The target was a DUF5063 domain-containing protein from a Bacteroidales bacterium.

Target sequence: MDTEIIVDSQNTKDLLLVSNQYCTFIEKIHLFEQSDALDYLLKIIPLLYIKGTLIPRFEVDDDAAYERFVTEESYEIIYLQIKDKFEKINYFEAYDMLNLQNLTFDLAELITDIYQDIKDFILLYQKNTFSAQENALLACRRNFYERWGKHITFLMPYLHQILYPNQIGMAQDLFD

Starting minibinder sequence: SALEKIKKAKEKLKSAKSSEEAWEIMQELLAIVFNDDPSDEEFKLVFKLFSYGLDFLLSSDGFFIERR

Computed backbone of the complex, before any changes:
């Protein structure tokens, strides 16, 4: 498929829509109660993941238009807002079956890393040159496999556990 | 105004019959966020409508059923 068709495709437009909804929510997360934020994230994050899987393989001739936009200062502001929103549920442990070890995760870091990768994608794409747009989409796809997609796979079990505690409610019912 | 556009989008979303309609309305809501500089209270309204739209899209009727 021609790269010009890919960067203007409906799949790319849908990815941008979901990406923009995620980033605008994260930037304004202080406006919402913790439970409302968790409920939204449980829905938007899997949708973002699905859109990541739909980015086709393609190559660019020249990566000269690639650049980053979210600064360390902007990252820190977002990170602290999320950490404040989640307070005592910010840190959690999960078993990494691929490396056979327990890891400690920082919820705010996972969410802000996704924000950084996705915001950089949006901002580069918005430069509205073909070279910038193809580099934005290529980087978004690469980062999906290497970073923000993987971060989602650690997020989702934890978000589910917080919102739906007592997944073994059948066992609880046996003791009642 | 942002509020008038939000109220129109709310009515459209409540009567939406398909995932495609809901998706288009959510695009309209996002455009309000970027183009109409909503107040914090107006943004909260937009976000509630986003949440409603996501519920519609992810339900069996909205997300998985596109027959006829």
């Amino acid at each position: 498929m021609d790269t010009e068709i890919i960067v203007d495709s409906q799949n790319t437009k849908d990815l941008l829509l979901v990406s923009n909804q995620y980033c605008t929510f994260i930037e304004k997360i202080h406006l919402f109660e913790q439970s409302d934020a968790l409920d939204y994230l449980l829905k938007i994050i899997p949708l973002l993941y699905i859109k990541g899987t739909l980015i086709p393989r393609f190559e660019v001739d020249d990566d000269a238009a690639y650049e980053r936009f979210v600064t360390e200062e902007s990252y820190e502001i977002i990170y602290l807002q999320i950490k404040d929103k989640f307070e005592k549920i910010n840190y959690f442990e999960a078993y990494d079956m691929l490396n056979l070890q327990n890891l400690t995760f920082d919820l705010a870091e996972l969410i802000t890393d996704i924000y950084q990768d996705i915001k950089d994608f949006i901002l580069l794409y918005q430069k509205n040159t073909f070279s910038a747009q193809e580099n934005a989409l290529l980087a978004c796809r690469r980062n999906f496999y290497e970073r923000w997609g993987k971060h989602i796979t650690f997020l989702m079990p934890y978000l589910h556990q917080i919102l739906y505690p007592n997944q073994i409610g059948m066992a609880q019912d046996l003791f009642d | 105004s942002a509020l008038e556009k939000i109220k129109k989008a709310k009515e459209k979303l409540k009567s939406a019959k398909s995932s495609e309609e809901a998706w288009e309305i959510m695009q309209e809501l996002l455009a309000i966020v970027f183009n109409d500089d909503p107040s914090d209270e107006e943004f909260k309204l937009v976000f509630k409508l986003f949440s409603y739209g996501l519920d519609f899209l992810l339900s069996s009727d909205g997300f998985f059923i596109e027959r006829r």

None of these binders was made or assayed, so all structures and binding outcomes are computed predictions.

## Mutant 1: Q27E

I'd call Q27E, in the binder's second helix, a predicted winner over the starting design. Both glutamine and glutamate rested against target L17, so the substitution added a negative charge while preserving shape and packing. A hydrogen bond also appeared between binder S51 and target K43, though the contacts did not explain how the two changes were linked. This mutant became the template, the best design so far and the base for further substitutions.

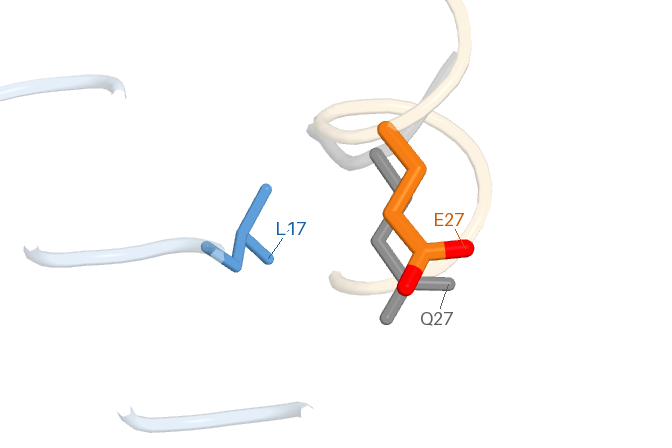
Q27E beside target L17, with the old side chain in gray, the new one in orange and the target in blue. Here and below, any dashes link polar atoms that lie close in one sampled model; the discussion ignores those that don't recur across predictions.

## Mutant 2: F50L

The F50L mutant, altered in the third helix, was predicted to gain affinity for the target. Leucine kept the phenylalanine's contact with target Q21, and binder L30 picked up target T24. A smaller, nonaromatic hydrophobic side chain may have let the neighboring surfaces settle together more comfortably. F50L was carried forward.

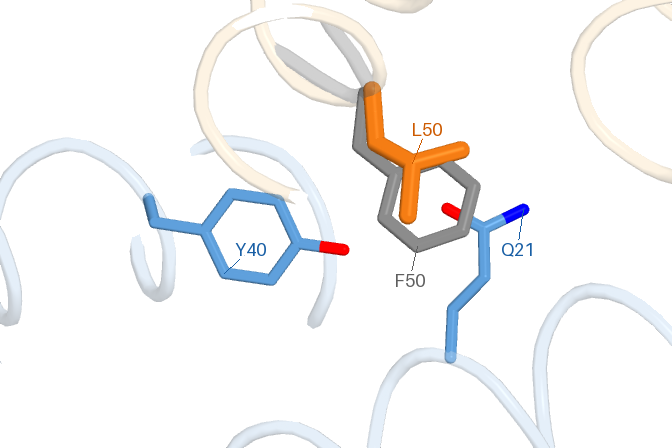
F50L with target Q21 and Y40.

## Mutant 3: L58Y

The modelled affinity conferred by L58Y exceeded that of the template. Leucine at this third-helix position had only grazed target K43, whereas tyrosine lay against it and hydrogen-bonded to its backbone. Pairing a broad ring with a hydroxyl, which leucine lacks, plausibly accounted for the gain. Elsewhere, binder L30, E66 and R67 gained contacts with target L17, L54 and Q10, respectively. L58Y joined the template.

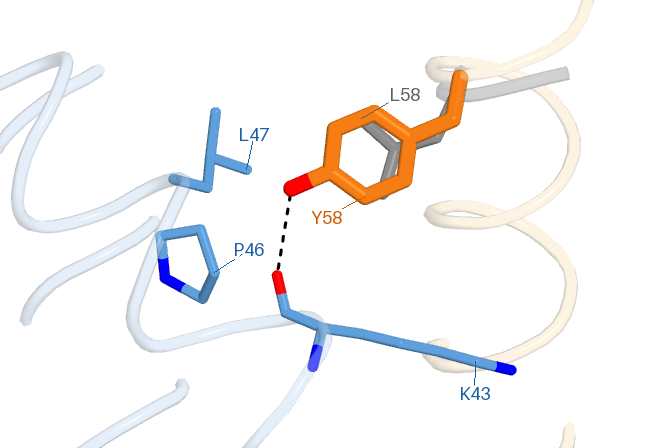
L58Y with target K43, P46 and L47.

## Mutant 4: L30M and L54I

The binder was next modified through L30M and L54I together, and its predicted affinity rose. In the second helix, methionine met the same target residues as leucine had: L17, N20, Q21 and T24. In the third, isoleucine likewise retained target Y40, K43 and I44. Binder S51 gained contact with target Y40, while binder I65, E66 and R67 let go of target L47, L54 and Q10.

Flexible methionine or beta-branched isoleucine may have fitted the same surroundings better, but neither was tried alone, so the credit belonged to the pair. Both were carried forward.

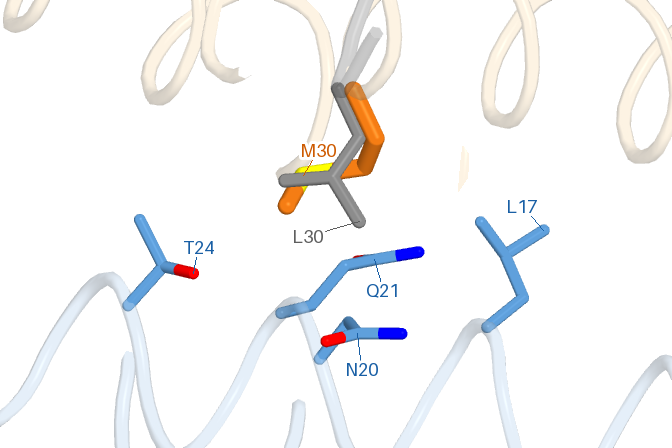
L30M with target L17, N20, Q21 and T24.

## Mutant 5: R68S

I'd call R68S neutral for predicted binding. Neither arginine nor serine made lasting contact with the target from the end of the binder's terminal loop, which probably explained why removing a positive charge mattered so little. Binder D55 gained some packing against target K43, without evident benefit. The template stayed as it was.

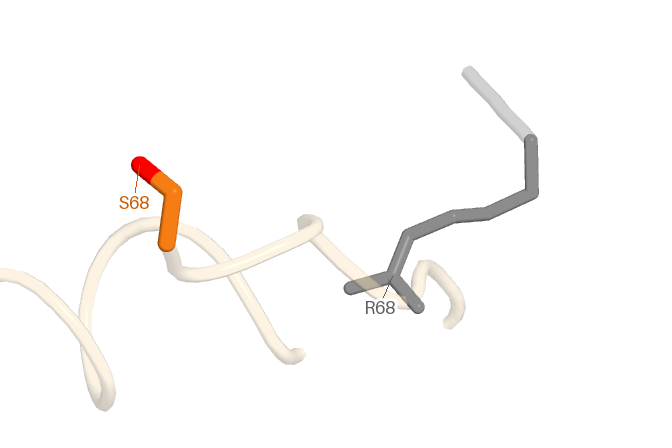
R68S, with the old binder laid onto the new pose and no target residue near enough to draw.

## Mutant 6: S19K and L45Q

The mutant carrying S19K and L45Q was predicted to lose affinity. Position 19 in the second helix and position 45 in the third had no stable target contacts before or after, so the interface offered no explanation. Replacing leucine with polar glutamine might have disturbed the binder's own packing, or the added lysine might have been unfavorable, but their effects could not be separated. Neither was kept.

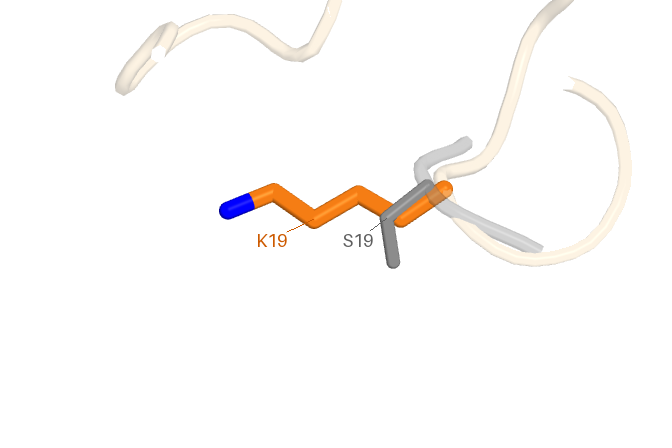
S19K, with no target residue close enough to show.

## Mutant 7: M30S

The computed affinity with M30S trailed that of the template. Methionine had stretched from the second helix across target L17, N20, Q21 and T24. Serine replaced all that packing with a hydrogen bond to target Q21, while binder V33 gained contact with target T24. The new bond apparently could not repay the lost surface, perhaps because polar groups must give up bonds to water before pairing with each other. M30 stayed.

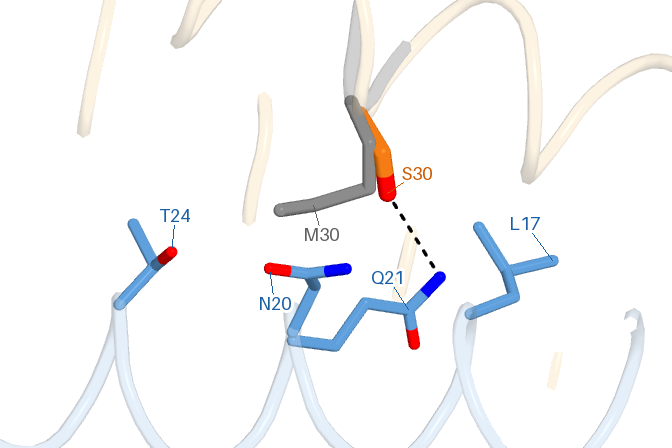
M30S with target L17, N20, Q21 and T24.

## Mutant 8: F43I and R68S

With F43I and R68S introduced together, the binder's expected affinity held steady. In the third helix, phenylalanine had touched target T24, K28, L31 and F32, while the smaller isoleucine reached only K28 and L31. Binder position 68 again had no lasting partner. Since R68S had been neutral alone, the ring's extra contacts seemed dispensable. Neither substitution was adopted.

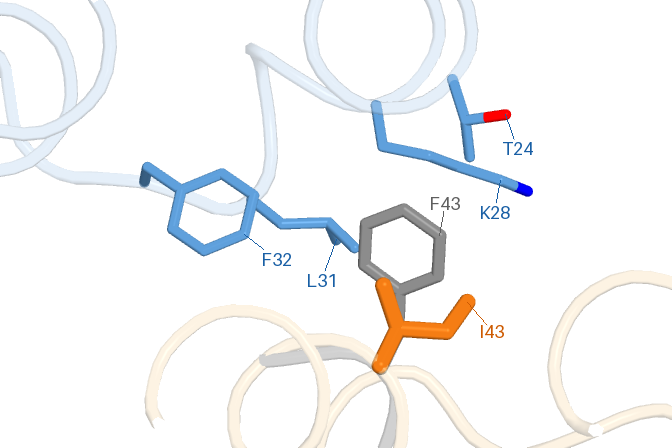
F43I with target T24, K28, L31 and F32.

## Mutant 9: F47L

I'd call F47L a loser for predicted binding. Leucine at this third-helix site still met the target's aromatic F25, F32 and Y40, but no longer reached T24. Binder M30 also lost target T24, binder F43 lost target L31, and binder E27 came close to the similarly negative target D14. The larger ring probably filled this aromatic patch better and helped keep the rest of the binder seated. The template retained F47.

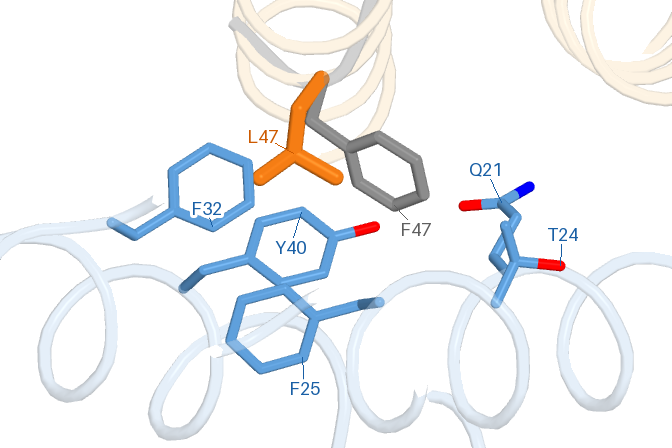
F47L with target Q21, T24, F25, F32 and Y40.

## Mutant 10: D55S

The D55S mutant was predicted to keep the template's affinity. Aspartate in the third helix had formed a salt bridge with target K43, and serine hydrogen-bonded to the same lysine. A neutral polar partner thus seemed sufficient, although the result did not show whether a partner was needed at all. The template was unchanged.

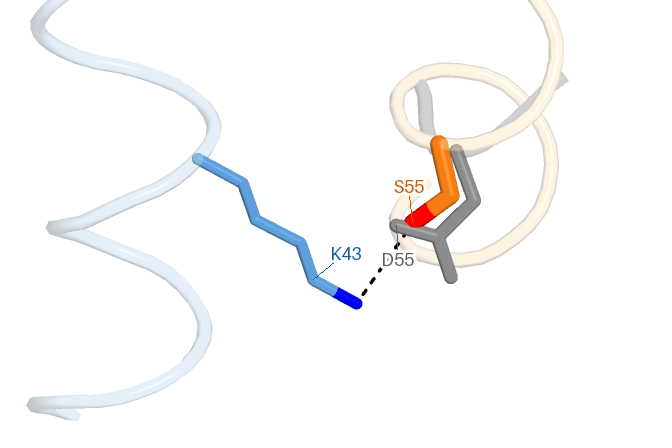
D55S beside target K43.

## Mutant 11: I54Y

The predicted affinity conferred by I54Y fell far short of the template's. Isoleucine in the third helix had nestled among target Y40, K43 and I44. Tyrosine kept Y40 and I44, left K43, and reached target L47 and Q21, hydrogen-bonding to the latter. Meanwhile, binder W23 lost target K51, and binder Y58 lost a hydrogen bond to the backbone of target L47.

The ring was probably too large for a site that had accommodated leucine and isoleucine, so its new contacts came at the expense of others. I54Y was discarded.

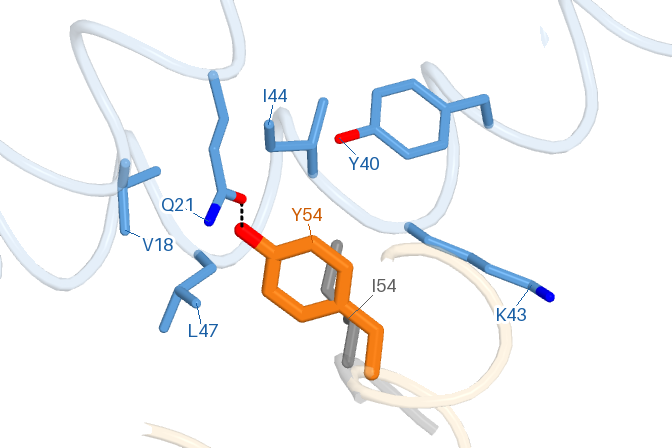
I54Y with target V18, Q21, Y40, K43, I44 and L47.

## Mutant 12: K44R

The third helix was modified through K44R, and modelled affinity stayed about level. Lysine had leaned on target L31 and F32. Arginine kept the F32 contact and exchanged packing against L31 for a hydrogen bond to its backbone. Both side chains are long and positively charged, and the trade appeared roughly even. K44 remained in the template.

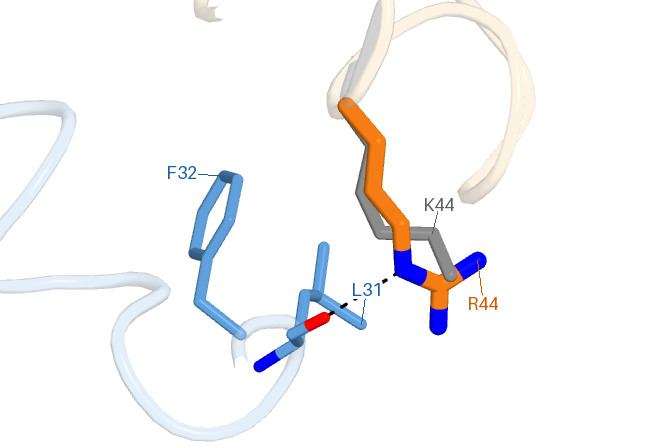
K44R with target L31 and F32.

## Mutant 13: F43W

I'd call F43W a predicted loser by a wide margin. Tryptophan preserved this third-helix position's contacts with target T24, K28 and L31, but lost F32. That loss alone was an unlikely cause, because isoleucine had also given up F32 without an evident penalty. More plausibly, the bulky double ring fitted poorly, though the contacts did not show this directly. The substitution was dropped.

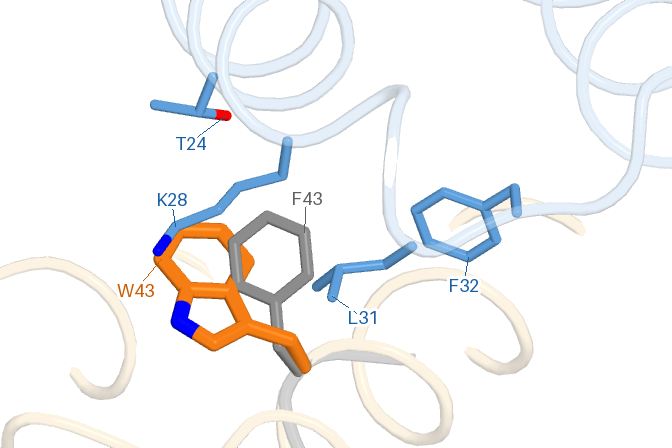
F43W with target T24, K28, L31 and F32.

## Mutant 14: S51G

The S51G mutant was expected to bind about as well as the template. Serine in the third helix had touched target Y40 and hydrogen-bonded to target K43, whereas glycine, lacking a side chain, only skimmed them. The hydrogen bond therefore seemed to contribute little here, a reason for caution in using it to explain the earlier gain from Q27E. The template kept S51.

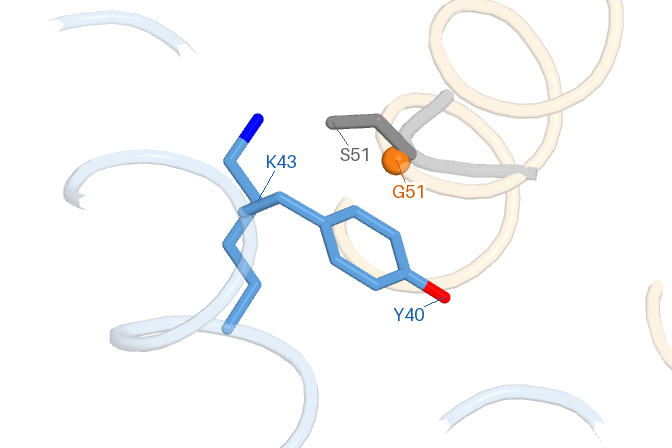
S51G with target Y40 and K43.

## Mutant 15: W23Y

The computed affinity with W23Y roughly equalled that of the template. Tryptophan in the second helix had covered target D14, L17, V18, L47 and K51. Tyrosine touched only D14 and K51 but added a hydrogen bond to K51, while binder E27 came near the like charge of target D14. The new bond may have offset the lost hydrophobic packing, or that packing may have mattered less than its breadth suggested. W23 was retained.

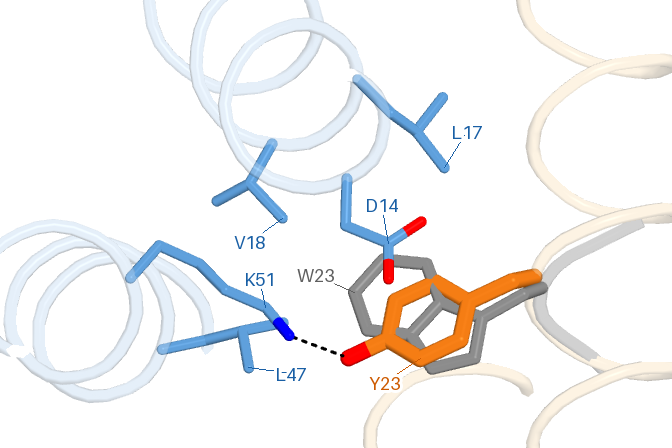
W23Y with target D14, L17, V18, L47 and K51.

## Mutant 16: F64Y

When the binder's terminal loop was modified through F64Y, predicted affinity held steady. Neither ring engaged the target consistently, so the added hydroxyl had no apparent partner, unlike that of binder Y58. The substitution was not carried forward.

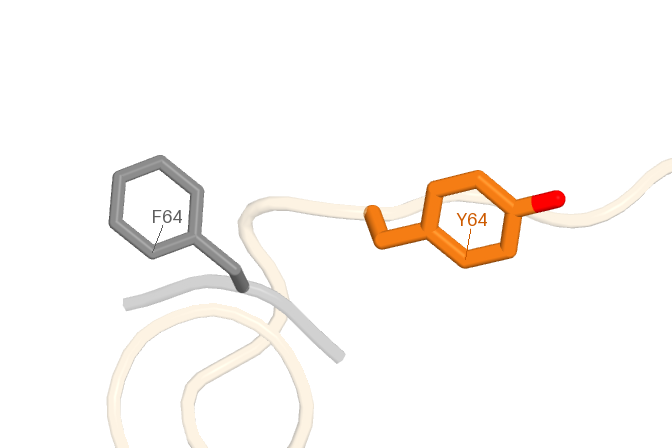
F64Y, with the old binder superimposed on the new pose and no target residue within drawing range.

## Mutant 17: L50F

I'd call L50F, which restored the starting residue in the third helix, a loser for modelled binding. Leucine had contacted target Q21. Phenylalanine touched both Q21 and Y40, but binder I54 lost its own contact with Y40, suggesting that the ring competed with its neighbor for space. As in mutant 2, the predictions preferred leucine, and the template kept it.

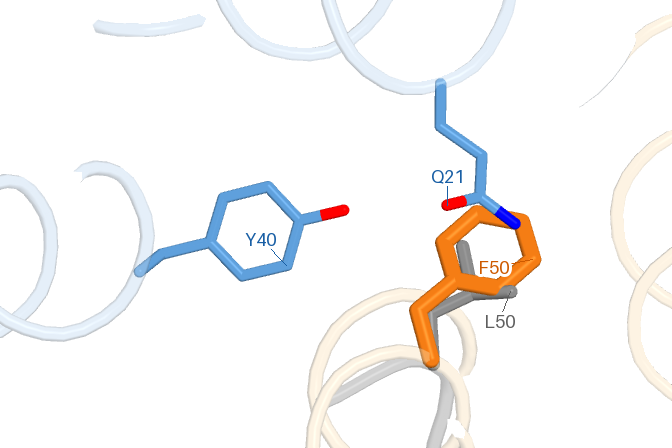
L50F with target Q21 and Y40.

## Mutant 18: F43M

The F43M mutant was predicted to retain the template's affinity. Like isoleucine at this third-helix position, methionine held on to target K28 and L31 while giving up T24 and F32. Binder M30 also lost target T24. Taken with the tryptophan result, this suggested that the site tolerated slimmer hydrophobic side chains much more readily than a bulkier one. F43M was not adopted.

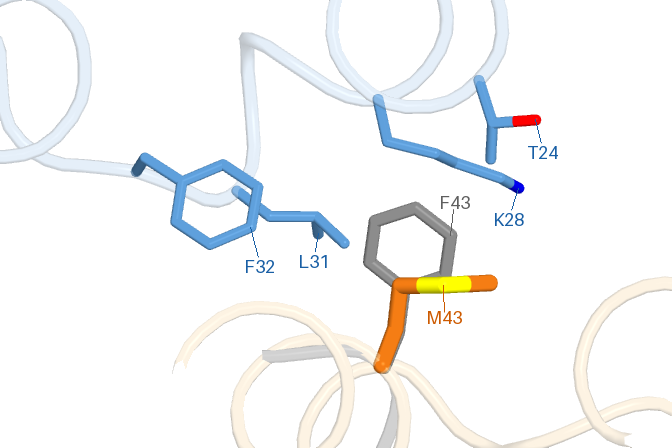
F43M with target T24, K28, L31 and F32.

## What the target wanted from a binder

The best design overall was mutant 4, carrying Q27E, L30M, F50L, L54I and L58Y. Its predicted binding was far better than that of the starting design, and its interface was modelled with confidence.

Final sequence: SALEKIKKAKEKLKSAKSSEEAWEIMEELMAIVFNDDPSDEEFKLVFKLLSYGIDFLYSSDGFFIERR

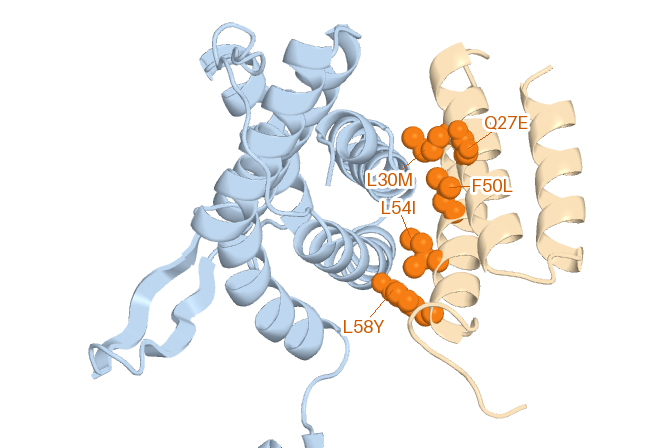
The whole final complex, with the target in pale blue, the binder in pale orange and the side chains that differ from the start as orange spheres.

The binder's second and third helices carried the interface, and the predictions favored hydrophobic side chains sized to each site. They preferred binder F47 against the target's aromatic F25, F32 and Y40, and leucine at position 50 beside target Q21. They also favored the pairing of binder M30, spanning target L17 to T24, with I54 against target Y40, K43 and I44. Binder position 43 accepted phenylalanine, isoleucine or methionine against target K28 and L31.

Around that core, the predictions favored glutamate at binder position 27 and tyrosine at 58, where it hydrogen-bonded to the backbone of target K43 and L47. Other binder positions were more forgiving, accepting tryptophan or tyrosine at 23, lysine or arginine at 44, serine or glycine at 51, and aspartate or serine at 55. The loop substitutions at 64 and 68 made little difference.

Above all, the predictions argued against oversized rings: tryptophan at binder position 43, tyrosine at 54 and, less severely, phenylalanine at 50. They also disfavored shrinking M30 to serine or F47 to leucine, and combining S19K with L45Q. At positions 30 and 54, a well-fitting hydrophobic side chain was worth more to predicted affinity than a new hydrogen bond to target Q21.